Interviewer: What is the target, and where does the binder sit on it?

Designer: The target is a RelE/ParE family toxin from a type II toxin-antitoxin system of Dyadobacter, possibly just one domain of the protein. The binder is a nanobody, modelled against a helical surface that mixes hydrophobic, polar and charged side chains.

Interviewer: This is the target sequence: MARINWSEEARQDLDTIFLRLNSESLSYSKKWINDVFSKIELLEKFPNMGRTVPETRLTSIREILVGKYRVIYNVAKNNVIEIMAIRHSLRPLSEF

And this is the starting nanobody: DVQLVESGGGLVQAGGSLRLSCAASGFTVIVYIMYWGRQAPGKGREWVSGIAPKGDWAAYASSVKGRFTISRDNAKNTLYLQMNNLKPEDTALYYCARVTLSIKNGVTFYWGQGTQVTVSS

Structure prediction before any mutation:
């Protein structure tokens, strides 16, 4: 199984999005957090389950969707998955 | 080990201001998501505000946005809630909390004991 590594930026994105969702609904923000972690757990078994991110032109950079958010990750060497960022699905990666 | 102690509550006239403090021990507030919540008599606990770790990003319930400001003082390991333009509906027991996001337990909260705020009309 692959090892999950969170960048500091991605961890901050997670916390900030949780707070933003919580301001509208605590129950939804909790569900979203659980969904994020559940899908990240699947990446340990299926590193390539996400689709490639066309903006990067790199086949190792992939994304999964959780609600309206894209979890951007890299399939790195040594069976490592790097969680790079979490972005709203309507925001272009140029802000990444 | 972990302890959160709220203070600064009291009786205030509508339109007035108060600053609440939440002194933390057993952990460092800057590295956690920290919340303020409140509970009015006979009601459930309502989220009021939260602040992200390491950053200055904060979020507020719609009912307090523009009137309340969350902040922290790293040197004193203390969380603050500045409450301006207070209204009678702000009357509640106010609590701070440490929030943890983990794969094992999801979202978990550690709440303090609370400090009473009473706003008279």
């Amino acid at each position: 199984m692959a090892r999950i590594n969170w960048s500091e930026e991605a961890r901050q994105d997670l916390d900030t999005i949780f707070l933003r969702l919580n301001s509208e609904s605590l129950s939804y923000s909790k569900k979203w957090i659980n969904d994020v972690f559940s899908k990240i757990e699947l990446l340990e078994k299926f590193p390539n389950m996400g689709r490639t991110v066309p903006e990067t032109r790199l086949t190792s950079i992939r994304e999964i969707l959780v609600g309206k958010y894209r979890v951007i990750y890299n399939v790195a060497k040594n069976n490592v998955i790097e969680i790079m960022a979490i972005r709203h699905s309507l925001r272009p990666l140029s802000e990444f | 080990d972990v302890q959160l102690v709220e203070s600064g509550g009291g009786l205030v006239q509508a339109g007035g201001s108060l600053r609440l403090s939440c002194a933390a021990s057993g952990f460092t507030v800057i590295v956690y998501i920290m919340y303020w919540g409140r509970q009015a008599p006979g009601k459930g606990r309502e989220w009021v505000s939260g602040i992200a770790p390491k950053g200055d990003w904060a979020a507020y319930a719609s009912s307090v946005k523009g009137r309340f400001t969350i902040s922290r003082d790293n040197a004193k390991n203390t969380l603050y809630l500045q409450m301006n333009n207070l209204k009678p509906e702000d009357t509640a027991l106010y609590y701070c909390a440490r929030v943890t996001l983990s794969i094992k337990n999801g979202v978990t909260f550690y709440w303090g004991q609370g400090t009473q705020v009473t706003v008279s009309s």

How should we read the comparisons?

Designer: All structures and binding effects here are model predictions, so experiments might show something different. Each round compares a substitution with the template, meaning the best design so far. Residues are numbered sequentially along each chain, without an antibody numbering scheme.

Interviewer: The first round is Val99Leu, in the binder's CDR3. What happens?

Designer: It is predicted to weaken binding. Val99 only grazes the target's Phe18, and with leucine the nanobody has no reliable placement on the target. The longer side chain may fit poorly at the base of the loop, but there are no trustworthy new contacts to check.

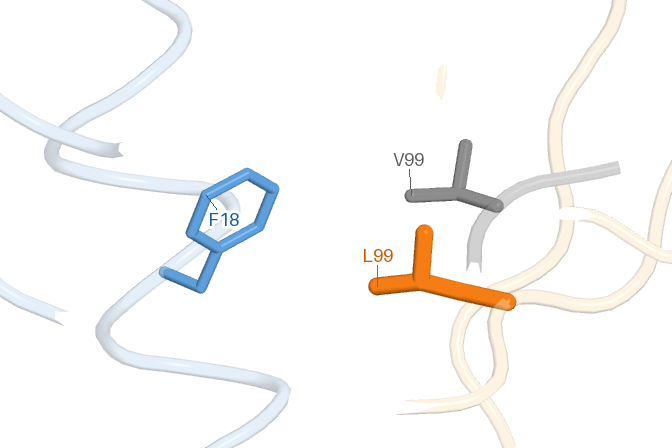
Val99Leu is shown beside target Phe18, with the old side chain in gray, the new one in orange and the target residue in blue. Dashes in these pictures mark polar contacts in a single prediction; the text counts only contacts that most of the models share.

Interviewer: What about Val99Asn at the same position?

Designer: That is also a predicted loss, and again the binding geometry is uncertain. Since a larger hydrophobic residue and a polar one both fall short, I infer that this spot near target Phe18 suits something compact and nonpolar. Val99 stays.

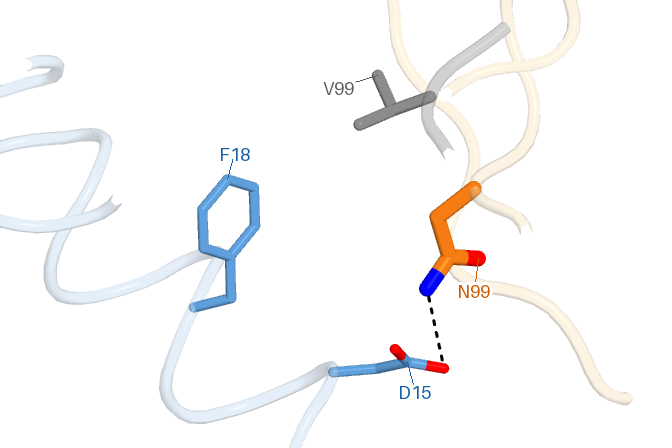
Val99Asn is shown with target Asp15 and Phe18.

Interviewer: How does Trp57Asp, in CDR2, fare?

Designer: It is predicted to destabilize the complex, so the template is unchanged. Tryptophan lies against Thr16, Leu19 and Arg20 of the target, while the aspartate variant has no dependable docking arrangement. An acid could in principle pair with that arginine, but it probably cannot replace the broad surface of a ring.

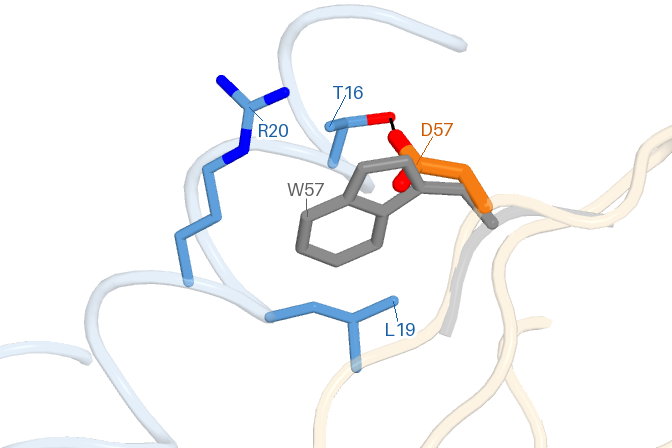
Trp57Asp is shown with target Thr16, Leu19 and Arg20.

Interviewer: Back in CDR3, what does Ile103Ala do?

Designer: It brings a large predicted gain and becomes the template. Isoleucine contacts the target's Phe37 and Glu41, whereas alanine keeps only Phe37. Perhaps the bulky hydrophobic group sits awkwardly beside the charged glutamate, and a methyl is enough to meet the ring. A design can improve while giving up a contact.

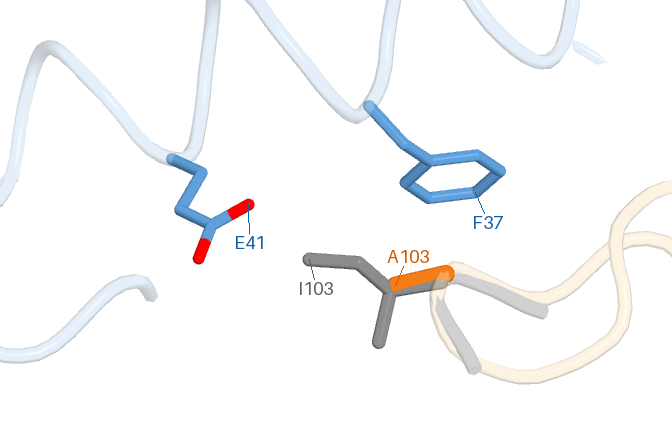
Ile103Ala appears beside target Phe37 and Glu41.

Interviewer: With Ala103 in place, what comes of Trp57Phe?

Designer: It is predicted to strengthen binding greatly, and it is carried forward. Phenylalanine meets the same target residues as tryptophan: Thr16, Leu19 and Arg20. Elsewhere, the binder's Tyr35 gains packing against target Phe18. My inference is that the smaller ring still covers its patch while letting neighboring residues settle more snugly onto the helix.

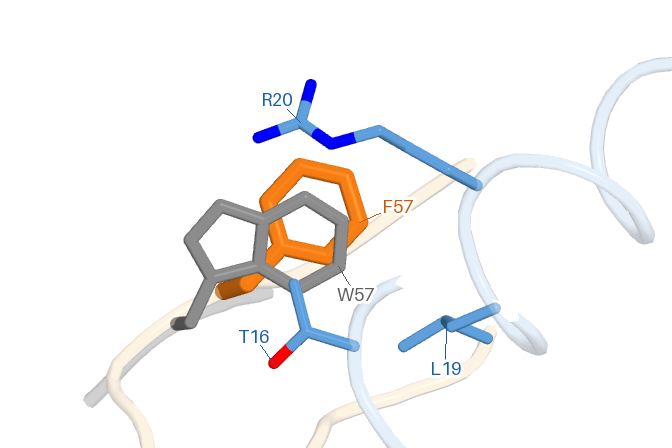
Trp57Phe appears with target Thr16, Leu19 and Arg20.

Interviewer: And Phe57Tyr, which adds a hydroxyl to that ring?

Designer: Predicted binding is essentially unchanged, so the template keeps Phe57. Tyrosine rests on target Thr16, Leu19 and Arg20 just as phenylalanine does. The ring seems to do the work, and the hydroxyl is tolerated without adding anything evident.

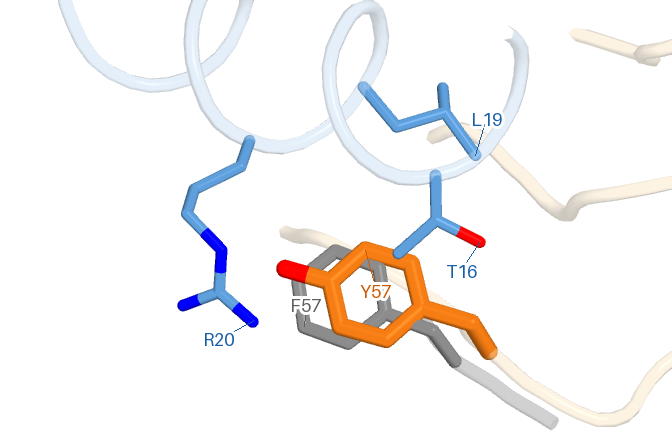
Phe57Tyr is drawn with target Thr16, Leu19 and Arg20.

Interviewer: What is the result of Val107Met in CDR3?

Designer: A large predicted loss. Valine nestles against the target's Phe18, Lys30 and Ile33, but with methionine the complex cannot be modelled with confidence. Both side chains are hydrophobic, so the trouble may be methionine's length and flexibility.

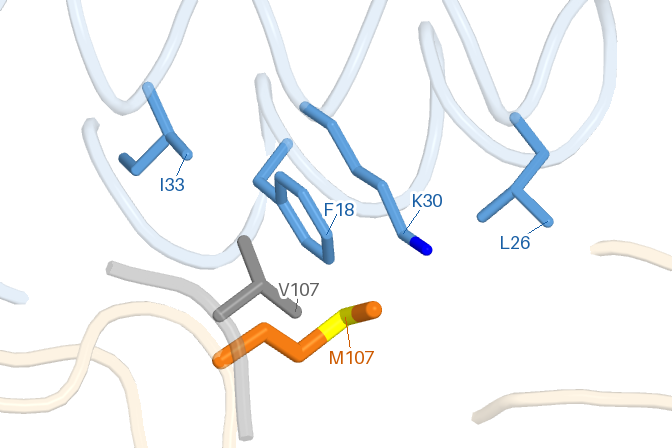
Val107Met is shown among target Phe18, Leu26, Lys30 and Ile33.

Interviewer: How does Val107Leu compare with the template?

Designer: It too is predicted to weaken binding sharply. Leucine still reaches target Phe18 and Lys30 but loses target Ile33. The effect spreads: the binder's own Ile33 and Tyr35 lose their packing against target Phe18, and binder Leu101 loses it against target Asp15. Together with methionine, this suggests a tight space where a longer side chain pushes the surfaces apart. Val107 is retained.

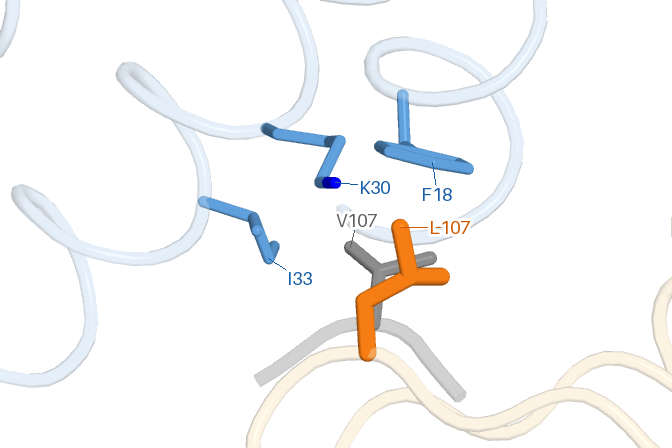
Val107Leu is shown among target Phe18, Lys30 and Ile33.

Interviewer: What does Ser102Pro do in the same loop?

Designer: It is predicted to destabilize the complex severely, and serine stays. Either residue only brushes target Phe37. The variant even adds packing, from binder Trp47 to target Asn22 and from binder Phe109 to target Lys30, so the contacts do not explain the result. Proline restricts the backbone and removes its amide hydrogen, which might disfavor the loop's bound shape.

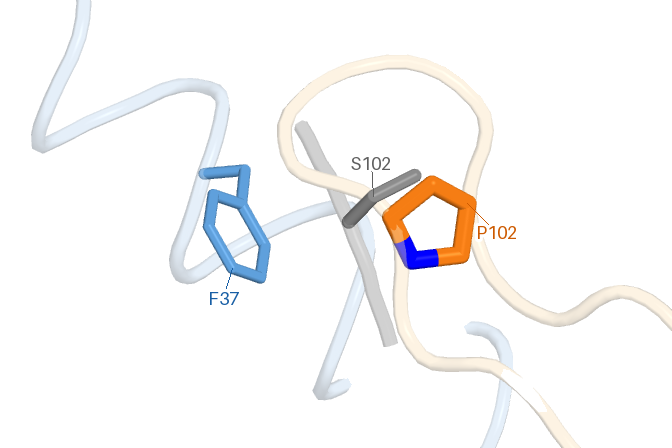
Ser102Pro is drawn beside target Phe37.

Interviewer: Returning to CDR2, what about Phe57Asn?

Designer: The predicted loss is large, so Phe57 remains. Where the ring covers target Thr16, Leu19 and Arg20, asparagine makes only glancing contact with Thr16 and Leu19. This agrees with the aspartate result: a short polar side chain, charged or neutral, apparently leaves too much of the patch uncovered.

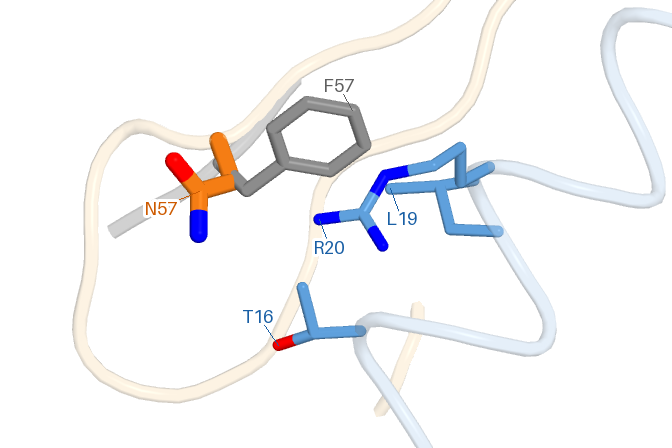
Phe57Asn is shown with target Thr16, Leu19 and Arg20.

Interviewer: Phe109Glu puts a charge into CDR3. How does that round go?

Designer: It is predicted to stabilize the complex and gives us a new template. Going into this round, Phe109 only skims target Leu26 and Lys30, whereas glutamate forms a salt bridge with that lysine. The binder's framework residue Trp47 also gains packing against target Asn22 and Leu26. In exchange, binder Tyr35 loses its packing with target Leu19, as does binder Leu101 with target Asp15. Trading a little-used ring for a complementary charge plausibly drives the gain, though those other shifts may contribute.

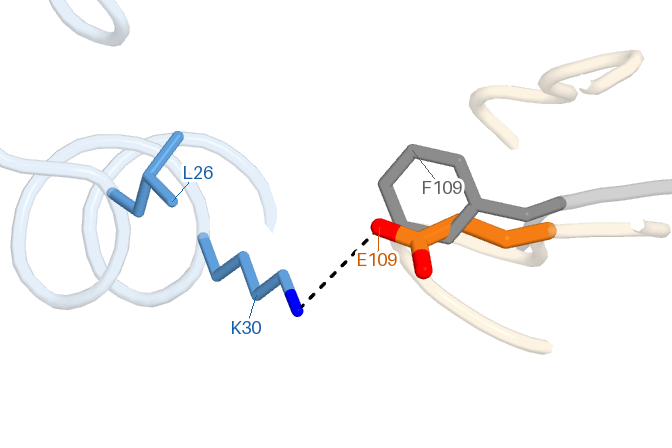
Phe109Glu appears with target Leu26 and Lys30.

Interviewer: What follows from Ile51Met in CDR2?

Designer: There is no appreciable predicted change, and the template keeps isoleucine. Both side chains have only marginal contact with target Leu19, so this position probably contributes little directly to the interface.

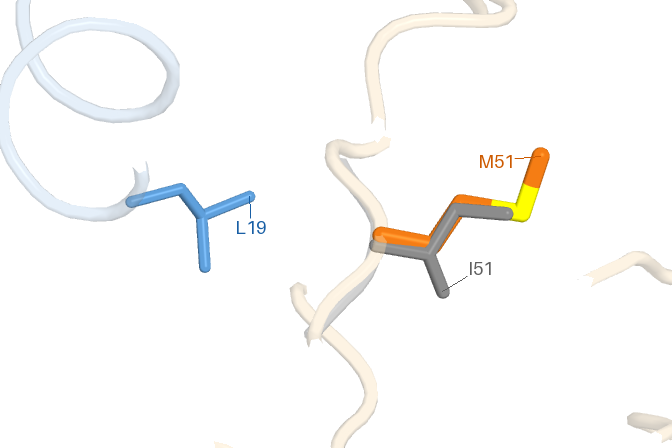
Ile51Met is drawn near target Leu19.

Interviewer: And Leu101Arg, in CDR3?

Designer: That substitution is predicted to weaken binding. Leu101 makes a backbone hydrogen bond to target Arg11 and sits against target Leu14, Phe18 and Ile33. Arginine keeps the last two, reaches target Phe37 and forms a salt bridge with target Asp15. However, the hydrogen bond and the Leu14 contact disappear, and binder Tyr35 loses its packing against target Phe18. The new charge pair apparently does not make up for leucine's fit.

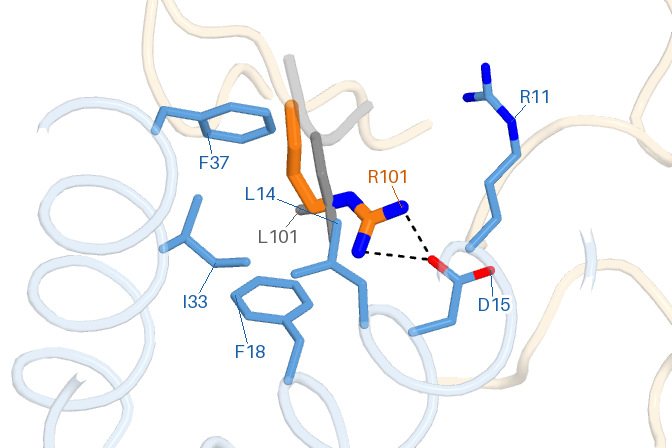
Leu101Arg is shown among target Arg11, Leu14, Asp15, Phe18, Ile33 and Phe37.

Interviewer: Phe57Tyr comes up again, now with Glu109 in the binder. What is the outcome?

Designer: The prediction is again neutral, and Phe57 is kept. Either ring lies across target Thr16, Leu19 and Arg20, so the two look interchangeable in both backgrounds.

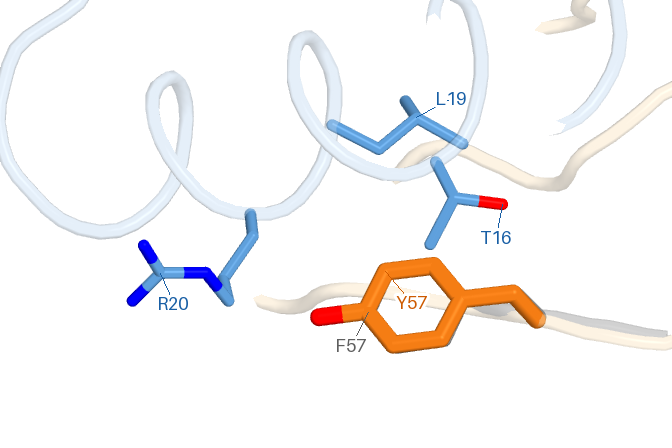
Phe57Tyr appears beside target Thr16, Leu19 and Arg20.

Interviewer: How does Leu101Gln fare?

Designer: It gives a predicted loss, leaving leucine in the template. Glutamine holds on to target Phe18 and Ile33 but, like arginine, gives up target Leu14 and the backbone hydrogen bond to target Arg11. This shared pattern suggests that leucine's hydrophobic packing also holds the backbone where it can make that bond.

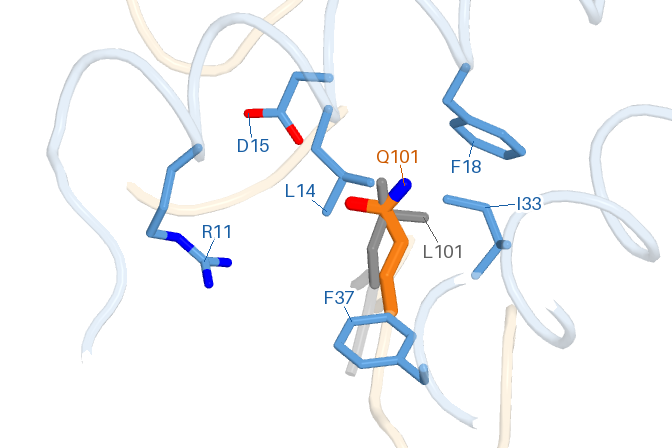
Leu101Gln is drawn among target Arg11, Leu14, Asp15, Phe18, Ile33 and Phe37.

Interviewer: What happens with Ala59Ile in CDR2?

Designer: It is predicted to destabilize the complex, so alanine stays. Ala59 rests on target Leu19, and isoleucine extends that contact to target Arg20 and Ser23. Meanwhile, binder Trp47 loses its packing against target Leu26. The added bulk may prop this part of the nanobody away from its preferred position.

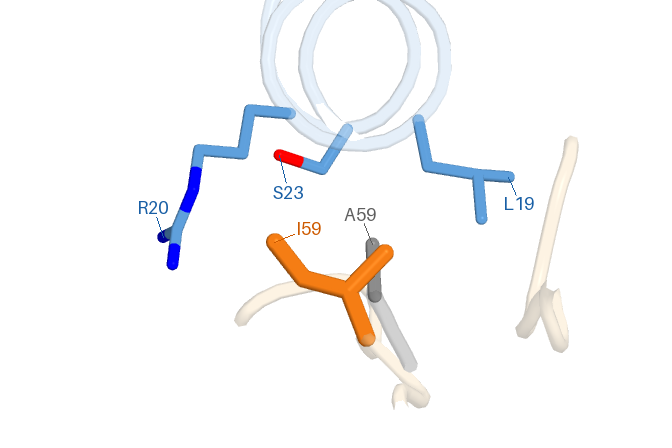
Ala59Ile is shown with target Leu19, Arg20 and Ser23.

Interviewer: And Gly50Asp, also in CDR2?

Designer: A large loss is predicted, and the substitution is not kept. Glycine lies just within reach of target Leu19, and the aspartate variant has no convincing bound arrangement. There may be little room for a side chain here, and burying a charge beside leucine would be costly, but this round cannot separate size from charge.

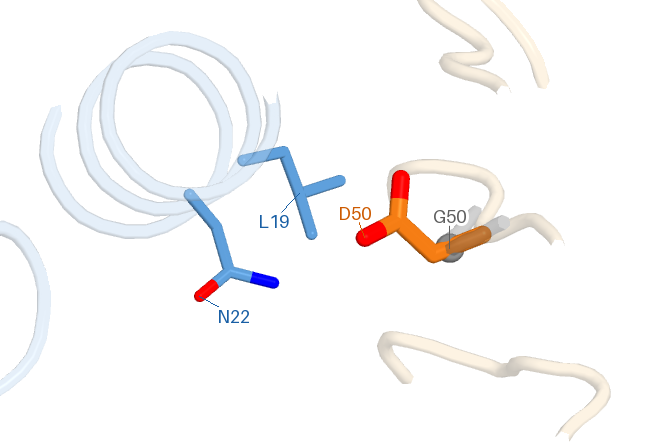
Gly50Asp is drawn with target Leu19 and Asn22.

Interviewer: Which design ranks highest overall?

Designer: The one carrying Trp57Phe + Ile103Ala + Phe109Glu. It shows a large predicted gain over the start, and its interface is modelled with confidence. Its sequence is: DVQLVESGGGLVQAGGSLRLSCAASGFTVIVYIMYWGRQAPGKGREWVSGIAPKGDFAAYASSVKGRFTISRDNAKNTLYLQMNNLKPEDTALYYCARVTLSAKNGVTEYWGQGTQVTVSS

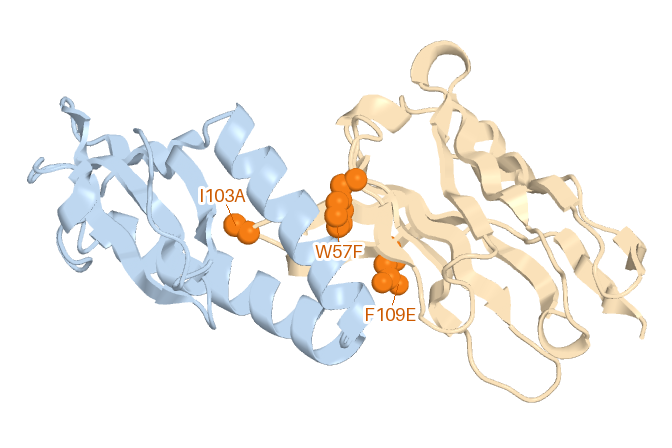
The whole final complex is shown with the target in pale blue, the binder in pale orange and the side chains that differ from the start as orange spheres.

Interviewer: So what does this target want from a binder?

Designer: The predictions favor closely fitted hydrophobic packing around the target's Phe18, Leu19 and Ile33. On the binder, that means leucine at 101, with its backbone hydrogen bond to target Arg11, valine at 107, and phenylalanine or tyrosine at 57. Alanine is favored at binder position 103, against target Phe37, and at 59, against target Leu19. The binder's Ile33, Tyr35, Trp47 and Pro53 supply further packing, although no round tests them.

Polar partners complete the modelled interface. Glutamate is favored at binder position 109, where it pairs with target Lys30. Binder Lys54 forms a salt bridge with target Glu8, and binder Tyr35 a hydrogen bond with target Asn22, both likewise untested.

As for what to avoid in the binder, the predictions argue against extra bulk at 59, 99, 103 and 107, short polar residues at 57 and 99, arginine or glutamine at 101, aspartate at 50 and proline at 102. They favor side chains that fit the available space and leave their neighbors well seated, even over ones that touch more of the target.